The target is the lipoprotein LppV from Mycobacteriaceae, possibly a single domain of it: MKNPYQPTDPAEAANATARLKMMPSLEETEAQLKETIEQIGAKASSLVPSLVWTWHREPSRAGCTPPYEQSDGQLVLMPNYVSDIPIPENSWKPVFEIARDAAAKLGANSIQVFRDSPDNHDVEFFNETGTSIRLGTQKAALISGSTGCRLPRDKK

The starting design is a 66-residue minibinder: DSRDLVFERRRRRDEVVEFLKENKLKPGEMKPEDMEKFIKWAEESGVPPSEIQLYLQEVDFLILLE

Here is the predicted structure of the unmutated complex.
């Protein structure tokens, strides 16, 4: 059984806030993330012209997780960037590599594989601040992501 | 450990999916009273308030994917 959440120690929380001040603003990071997701889609469409991507819904904001939960930080959750046509299996590897390389430029170098079987893939690239790119394909193809915890510009 | 995080994320995601199904709710289509009910349930289930939107977005992803 996992331990219950405990409040972050005040000194650790102050250190966490200081780290956020050294990072790009929430707004800059959101713009970079949006562009990154759109570029992944565009490059995937170059390989598989039947892939046509549309944004479903609007971005939303959420509070940060520990150790940042007591800071002024927030994160932006991008909506899903969706193709009604899935990524064909023979194109999965090159599209995966496109997403991996794009996520690496955002500093999201860790990977979690949720699904990895024919015509059914779901992976997430992430880092310790929560910056992430998620790429999935089954009945549809989806690209999504999160800025990770950042300070809004007016809080820096 | 990353395996613990994957298991915990999957477990909480499944609980959210179950709640939404039992209440006939969809992410992004919830009335204010339904959202209030969901938030109260999530808090009682140990989901930090700051993570509520994270799980709603993940469920929306899975619904569209599957």
């Amino acid at each position: 059984m996992k331990n219950p959440y405990q409040p972050t120690d005040p000194a650790e929380a102050a250190n966490a806030t200081a780290r956020l001040k050294m990072m790009p603003s929430l707004e800059e990071t959101e713009a970079q993330l949006k562009e990154t997701i759109e570029q992944i889609g565009a490059k995937a469409s170059s390989l598989v012209p039947s892939l046509v991507w549309t944004w479903h819904r609007e971005p939303s904001r959420a509070g940060c997780t520990p150790p940042y939960e007591q800071s002024d930080g927030q994160l932006v959750l991008m909506p899903n960037y969706v193709s009604d046509i899935p990524i064909p299996e023979n194109s999965w590897k090159p599209v995966f590599e496109i997403a991996r390389d794009a996520a690496a430029k955002l500093g999201a170098n860790s990977i979690q594989v949720f699904r990895d079987s024919p015509d059914n893939h779901d992976v997430e690239f992430f880092n310790e601040t929560g910056t992430s790119i998620r790429l999935g394909t089954q009945k549809a193809a989806l690209i999504s992501g999160s800025t990770g915890c950042r300070l809004p510009r007016d809080k820096k | 450990d990353s395996r613990d995080l994957v298991f915990e994320r999957r477990r909480r995601r499944d609980e959210v999916v179950e709640f939404l199904k039992e209440n006939k709710l969809k992410p992004g289509e919830m009335k204010p009273e339904d959202m209030e009910k969901f938030i109260k349930w999530a808090e009682e289930s140990g989901v930090p308030p700051s993570e509520i939107q994270l799980y709603l977005q993940e469920v929306d992803f899975l619904i569209l994917l599957e």

The site is a set of target strands and their neighboring loops. It mixes hydrophobic side chains (L77, F114, F126, L142) with charged ones (R57, R115, E124, R134), and the binder meets it mainly through helices 1 and 3. All structures and binding outcomes here are computed predictions, and none is measured. Each mutant is compared with the parent sequence, meaning the best design so far.

The first mutant combines R13E and L62Y. Binder R13 sits near the like charge of target R134, while binder L62 only grazes target R115, D122 and R134. The mutant ranks lower and is dropped. The new tyrosine lies against target R115 and hydrogen-bonds to R134, but the glutamate finds no stable partner. Binder R10 also ends up near target R115, a repulsion that may offset the new contacts.

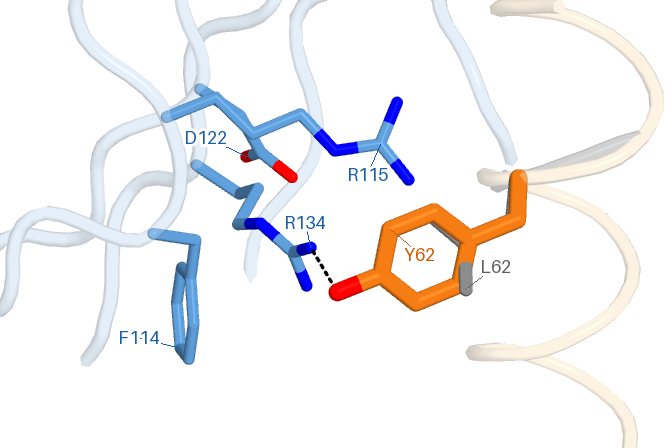
L62Y, with the old side chain in gray, the new one in orange, and target F114, R115, D122 and R134 in blue. These views use one predicted model apiece and draw its polar contacts as dashes; the text counts only contacts that most of the models share.

Next come E58A and L64H. Binder E58 forms a salt bridge with target R134, and binder L64 rests on target N80 and L142. The ranking hardly moves, so the parent sequence stays. Alanine gives up the bridge, while histidine contacts target H56, V82 and L142 and hydrogen-bonds to N80. The two effects may cancel, or both may be small.

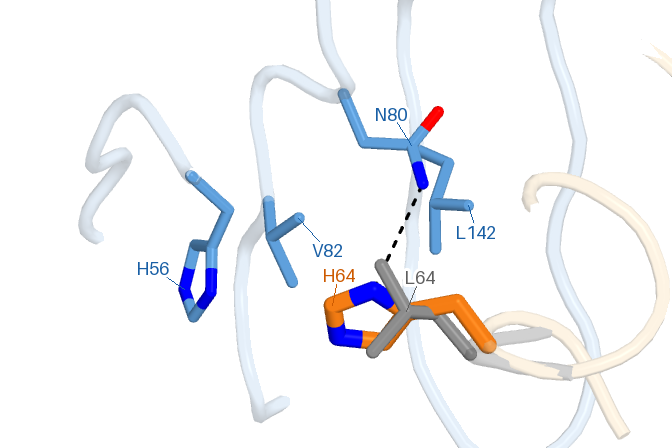
L64H among target H56, N80, V82 and L142.

E8D and F61L alter binder E8, which has no lasting contact, and binder F61, whose ring covers target N80, R134, L142 and S144. The result is a predicted loss, and neither change is kept. Leucine reaches only target R134 and L142, and binder Q57 loses its hydrogen bond to target S144. A poorer local fit is plausible, though the change at position 8 could also contribute.

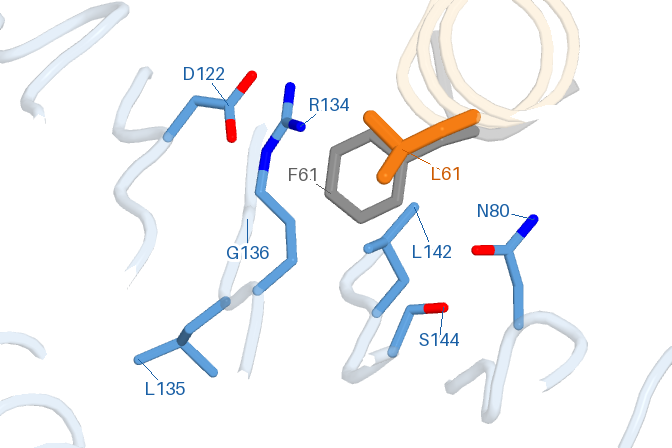
F61L beside target N80, R134, L142 and S144.

F61D replaces the same ring, this time alongside D60Q. Binder D60 makes a salt bridge with target R57 and a hydrogen bond to target N80. This pair ranks lower and is set aside. The binder shifts, with D61 taking over those two partners and Q60 left without any. Putting a charge where a hydrophobic side chain covered target L142 is a likely cost.

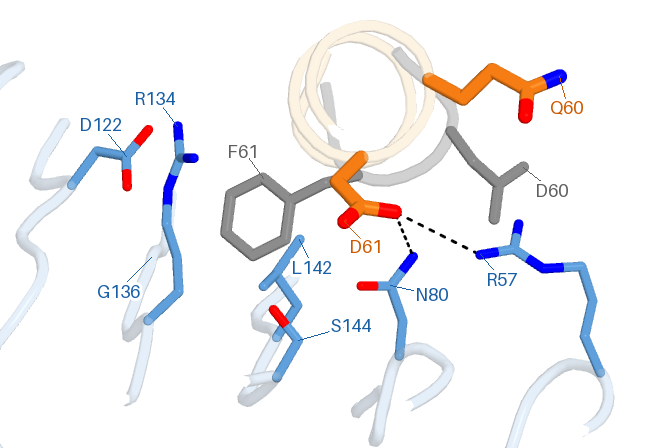
F61D and D60Q near target R57, N80, R134 and L142.

Now consider R9W with L65R. Binder R9 pairs with target E124. Binder L65 nestles among target D122, G136, T137, Q138 and L142, and its backbone hydrogen-bonds to that of target K139. The mutant ranks far lower and is discarded. No reliable bound arrangement is predicted, so there are no new contacts to interpret. Arginine may be hard to accommodate in the leucine's niche, but the bulky tryptophan could also be responsible.

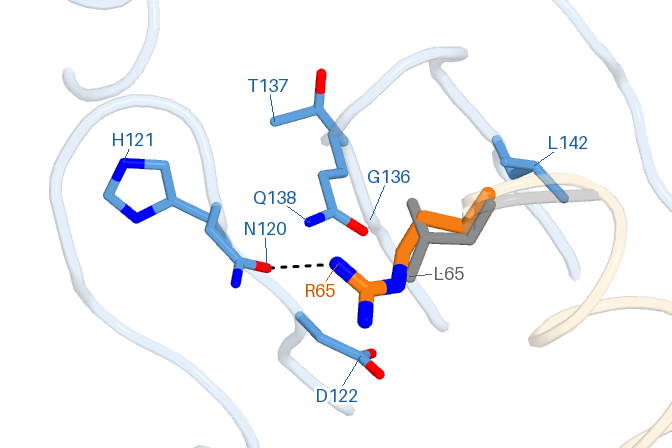
L65R with target D122, G136, T137, Q138 and L142.

V6S and R9N put small polar residues where the binder's valine touches target Q112 and its arginine bridges to target E124. This mutant ties with the parent sequence, which is retained. Serine only brushes target Q112, and asparagine has no persistent contact. Neither original interaction seems essential at this stage, perhaps because binder R9 also lies near the repelling charge of target R134.

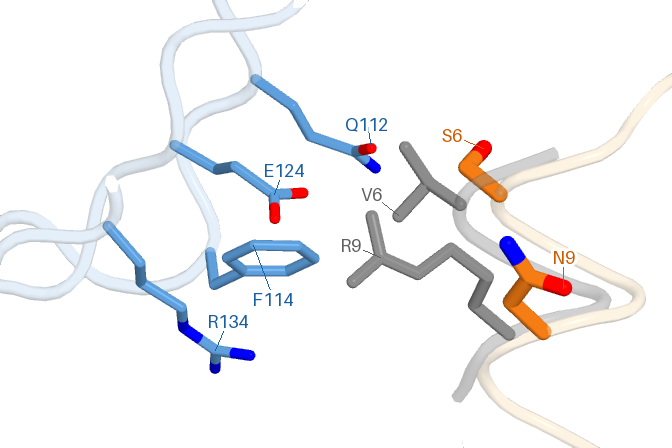
R9N and V6S with target Q112, F114, E124 and R134.

In the S50A and L64K mutant, the serine being replaced lies on target G63, and the leucine on target N80 and L142. There is no clear predicted gain or loss, and neither change is adopted. Alanine keeps the serine's contact, while lysine runs along target V82 and L142 to a salt bridge with D84. Binder Q57 loses hydrogen bonds to target M78 and S144, which may cancel any benefit.

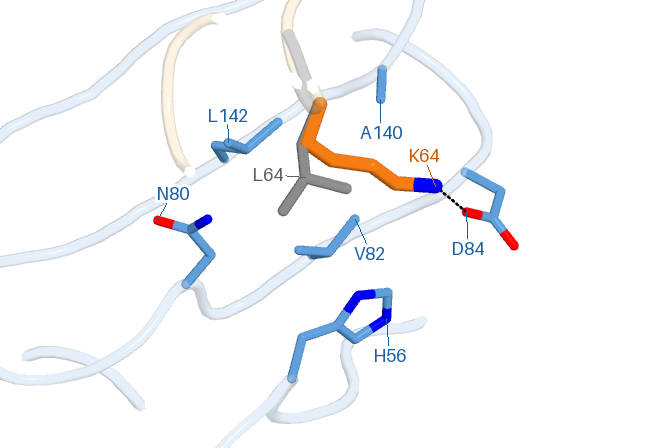
L64K near target N80, V82, D84 and L142.

Q53R and D60G change a glutamine that skims target S60, R61, A62 and L77, and the aspartate that holds target R57 and N80. The ranking is about level, so the parent sequence stands. Arginine settles on target A62 and L77, glycine loses the salt bridge, and the binder shifts. New interactions, such as binder R10 pairing with target E124, may compensate.

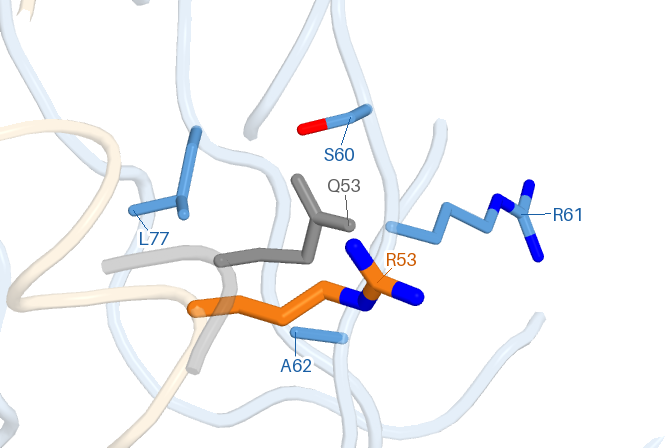
Q53R beside target S60, R61, A62 and L77.

E8F and R13Y bring aromatic rings to helix 1, replacing the unengaged glutamate and the arginine near target R134. The mutant ranks higher and becomes the parent sequence. Binder Y13 lies against target F114 and hydrogen-bonds to R115, whereas binder F8 has no stable contact. Binder V6 and R9 now touch target F126. Trading repulsion for aromatic packing is a reasonable explanation, although the two changes are not tested separately.

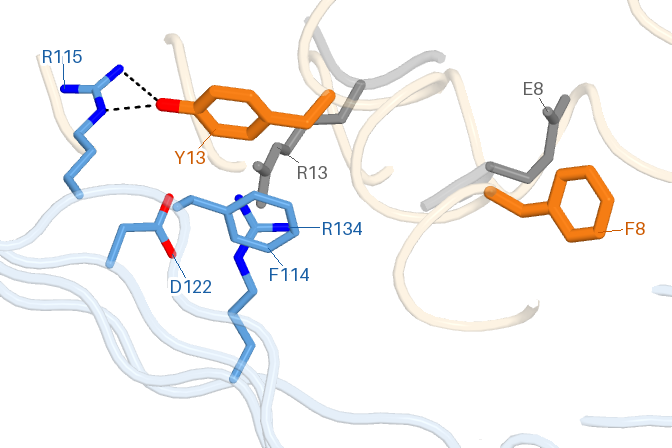
R13Y and E8F with target F114, R115, D122 and R134, the old binder superimposed on the new pose.

Near the binder's amino terminus, S2I replaces a serine in slight contact with target S110 and F126, and D4R replaces an aspartate with no regular partner. A predicted gain follows, and both are carried forward. Isoleucine packs against target S110, F126, N127 and E128, and arginine forms a salt bridge with target E12. Together they probably secure the start of helix 1.

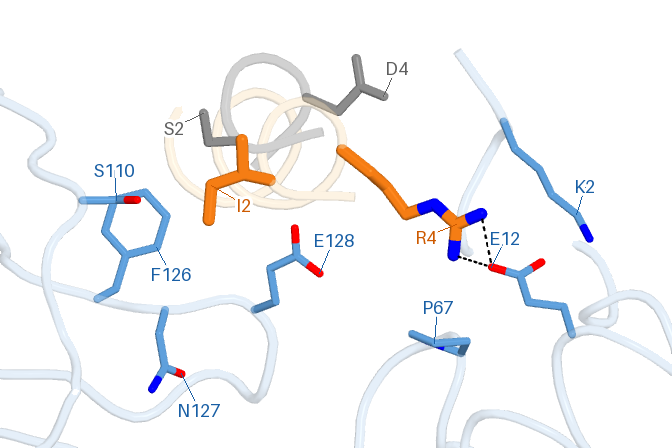
S2I and D4R with target E12, S110, F126, N127 and E128.

Q57K and F61I return to helix 3. Binder Q57 hydrogen-bonds to target N80 and S144, and binder F61 now contacts target D122, R134, L142 and S144. The mutant ranks about even with the parent sequence and is not taken up. Lysine preserves the hydrogen bonds and also reaches the backbone of target M78, while isoleucine touches target R134 and L142. An aromatic ring thus appears dispensable. Leucine touches the same residues in the earlier mutant, so these contacts alone do not explain the different outcomes.

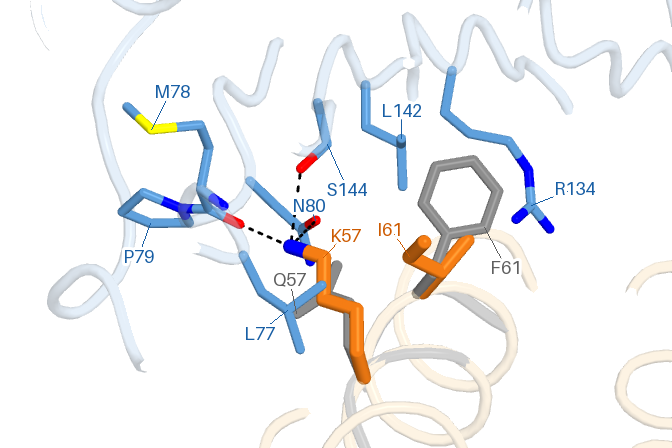
F61I and Q57K with target M78, N80, R134, L142 and S144.

P48N and E66R alter binder loop residues: a proline resting on target Y5 and a glutamate paired with target R115. The prediction is essentially unchanged, and the parent sequence remains. Asparagine merely grazes target N3, as arginine does target Q138 and K139. The original contacts seem to contribute little, as is common for an exposed salt bridge at a chain end.

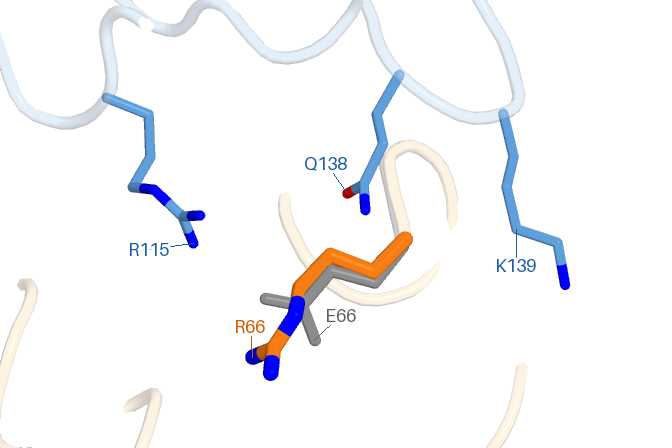
E66R near target R115, Q138 and K139.

V6G is paired with the reversion F8E. Binder V6 sits on target F126 and makes a backbone hydrogen bond to target Q112, while binder F8 still lacks a consistent partner. The predicted loss is large, and the mutant is rejected. Neither new residue holds a target contact, and binder I2, R9 and R10 lose theirs with target S110, F126 and V113, respectively. Glycine removes packing surface and tends to destabilize helices, which could loosen this whole segment, but a role for F8E cannot be excluded.

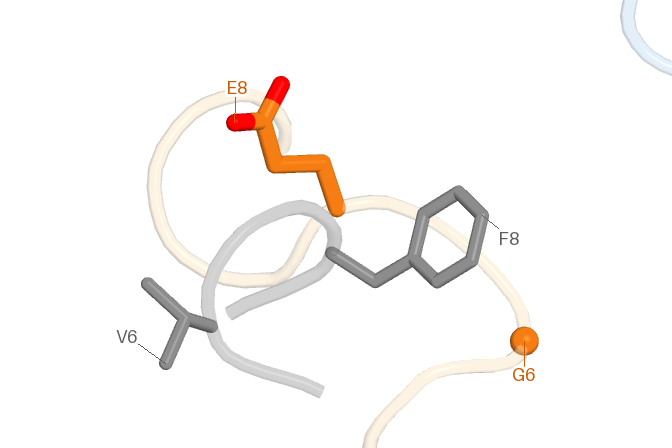
V6G and F8E, with the old binder superimposed on the new pose and no target residue near enough to draw.

L5E and F7Y change a leucine touching target E128 and a phenylalanine touching target M1. This mutant ranks higher and takes over as the parent sequence. Glutamate lies along target F126 and E128, and tyrosine spans target M1 and P4. Binder R4 and F8 also reach target P67 and P66, respectively. Broader packing is a likelier reason than charge, since the new glutamate sits beside another acid.

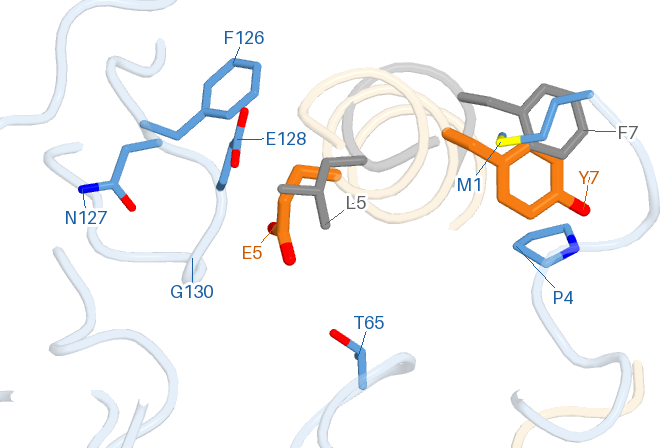
L5E and F7Y with target M1, P4, F126 and E128.

D60L is then tried with F61I. The aspartate engages target R57 and N80, and the phenylalanine covers target R134, L142 and S144. The pair gives a predicted gain and is kept. Binder L60 packs against target R57 and hydrogen-bonds to N80 through its own backbone, while binder I61 retains target R134 and L142. Binder Q57 adds a hydrogen bond to the backbone of target M78, and binder L64 reaches target V82. Helix 3 may be seated more snugly, enough to outweigh the lost salt bridge.

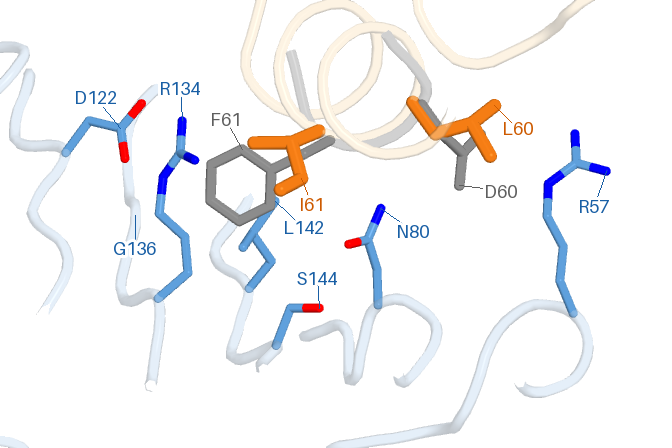
F61I and D60L with target R57, N80, R134 and L142.

R9L comes with the reversion L60D. Binder R9 now lies across target E124 and F126, with a salt bridge to the former and a hydrogen bond to the backbone of target G130. Binder L60 rests on target R57. The mutant ranks lower, leaving the parent sequence in place. Binder L9 keeps only target F126, and aspartate restores the bridge to target R57. Binder R9 may matter more now than when asparagine replaced it, or the loss may come from removing L60.

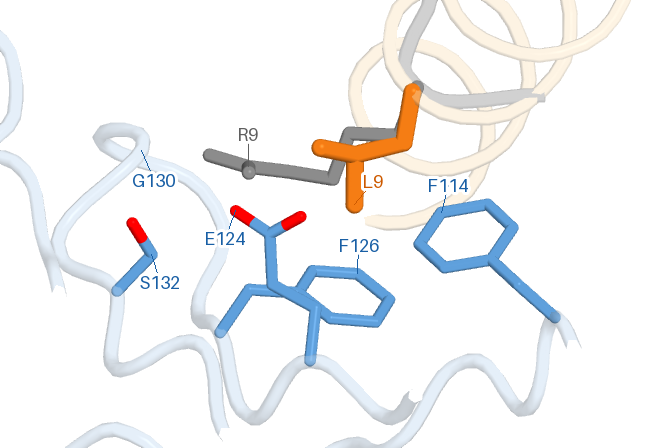
R9L beside target F114, E124, F126, G130 and S132.

The best design overall carries S2I, D4R, L5E, F7Y, E8F, R13Y, D60L and F61I. It ranks far higher than the start, and its interface is predicted with confidence.

Its sequence is: DIRREVYFRRRRYDEVVEFLKENKLKPGEMKPEDMEKFIKWAEESGVPPSEIQLYLQEVLILILLE

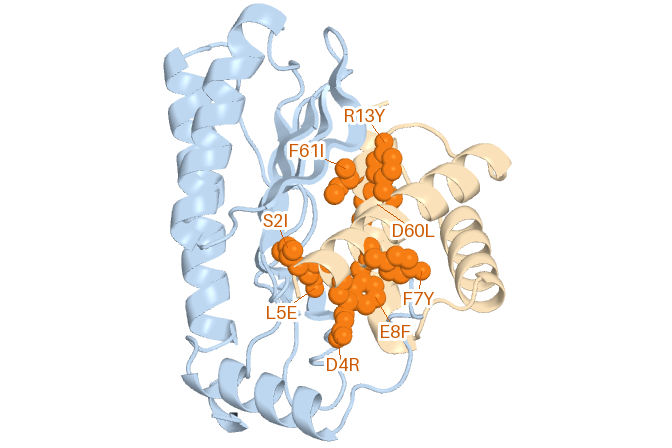
The final complex, with the target in pale blue, the binder in pale orange, and side chains that differ from the start as orange spheres.

Against LppV, the predictions favor a binder with broad packing along helix 1. That means hydrophobic side chains at binder positions 2 and 6 against target F126, aromatic rings at 7 and 8 against the target loops around P4 and P66, and tyrosine at 13 against target F114. Glutamate suits binder position 5, and arginines at 4 and 9 complement target E12 and E124. Because the changes come in pairs, these individual preferences remain inferences.

On helix 3, the favored pattern is aliphatic side chains at binder positions 60, 61, 64 and 65, covering target R57 and the patch around L142. A hydrogen-bond donor at binder position 57 serves target N80 and S144. Binder E58 pairs with target R134 but appears replaceable, and binder positions 48, 50, 53, 64 and 66 also tolerate the substitutions tried. An extra salt bridge does not by itself ensure a higher rank. The predictions argue most strongly against glycine at binder position 6 with glutamate at 8, and tryptophan at 9 with arginine at 65. They also disfavor the mutants that put an acid at 13 or 61, or leucine at 9 or 61.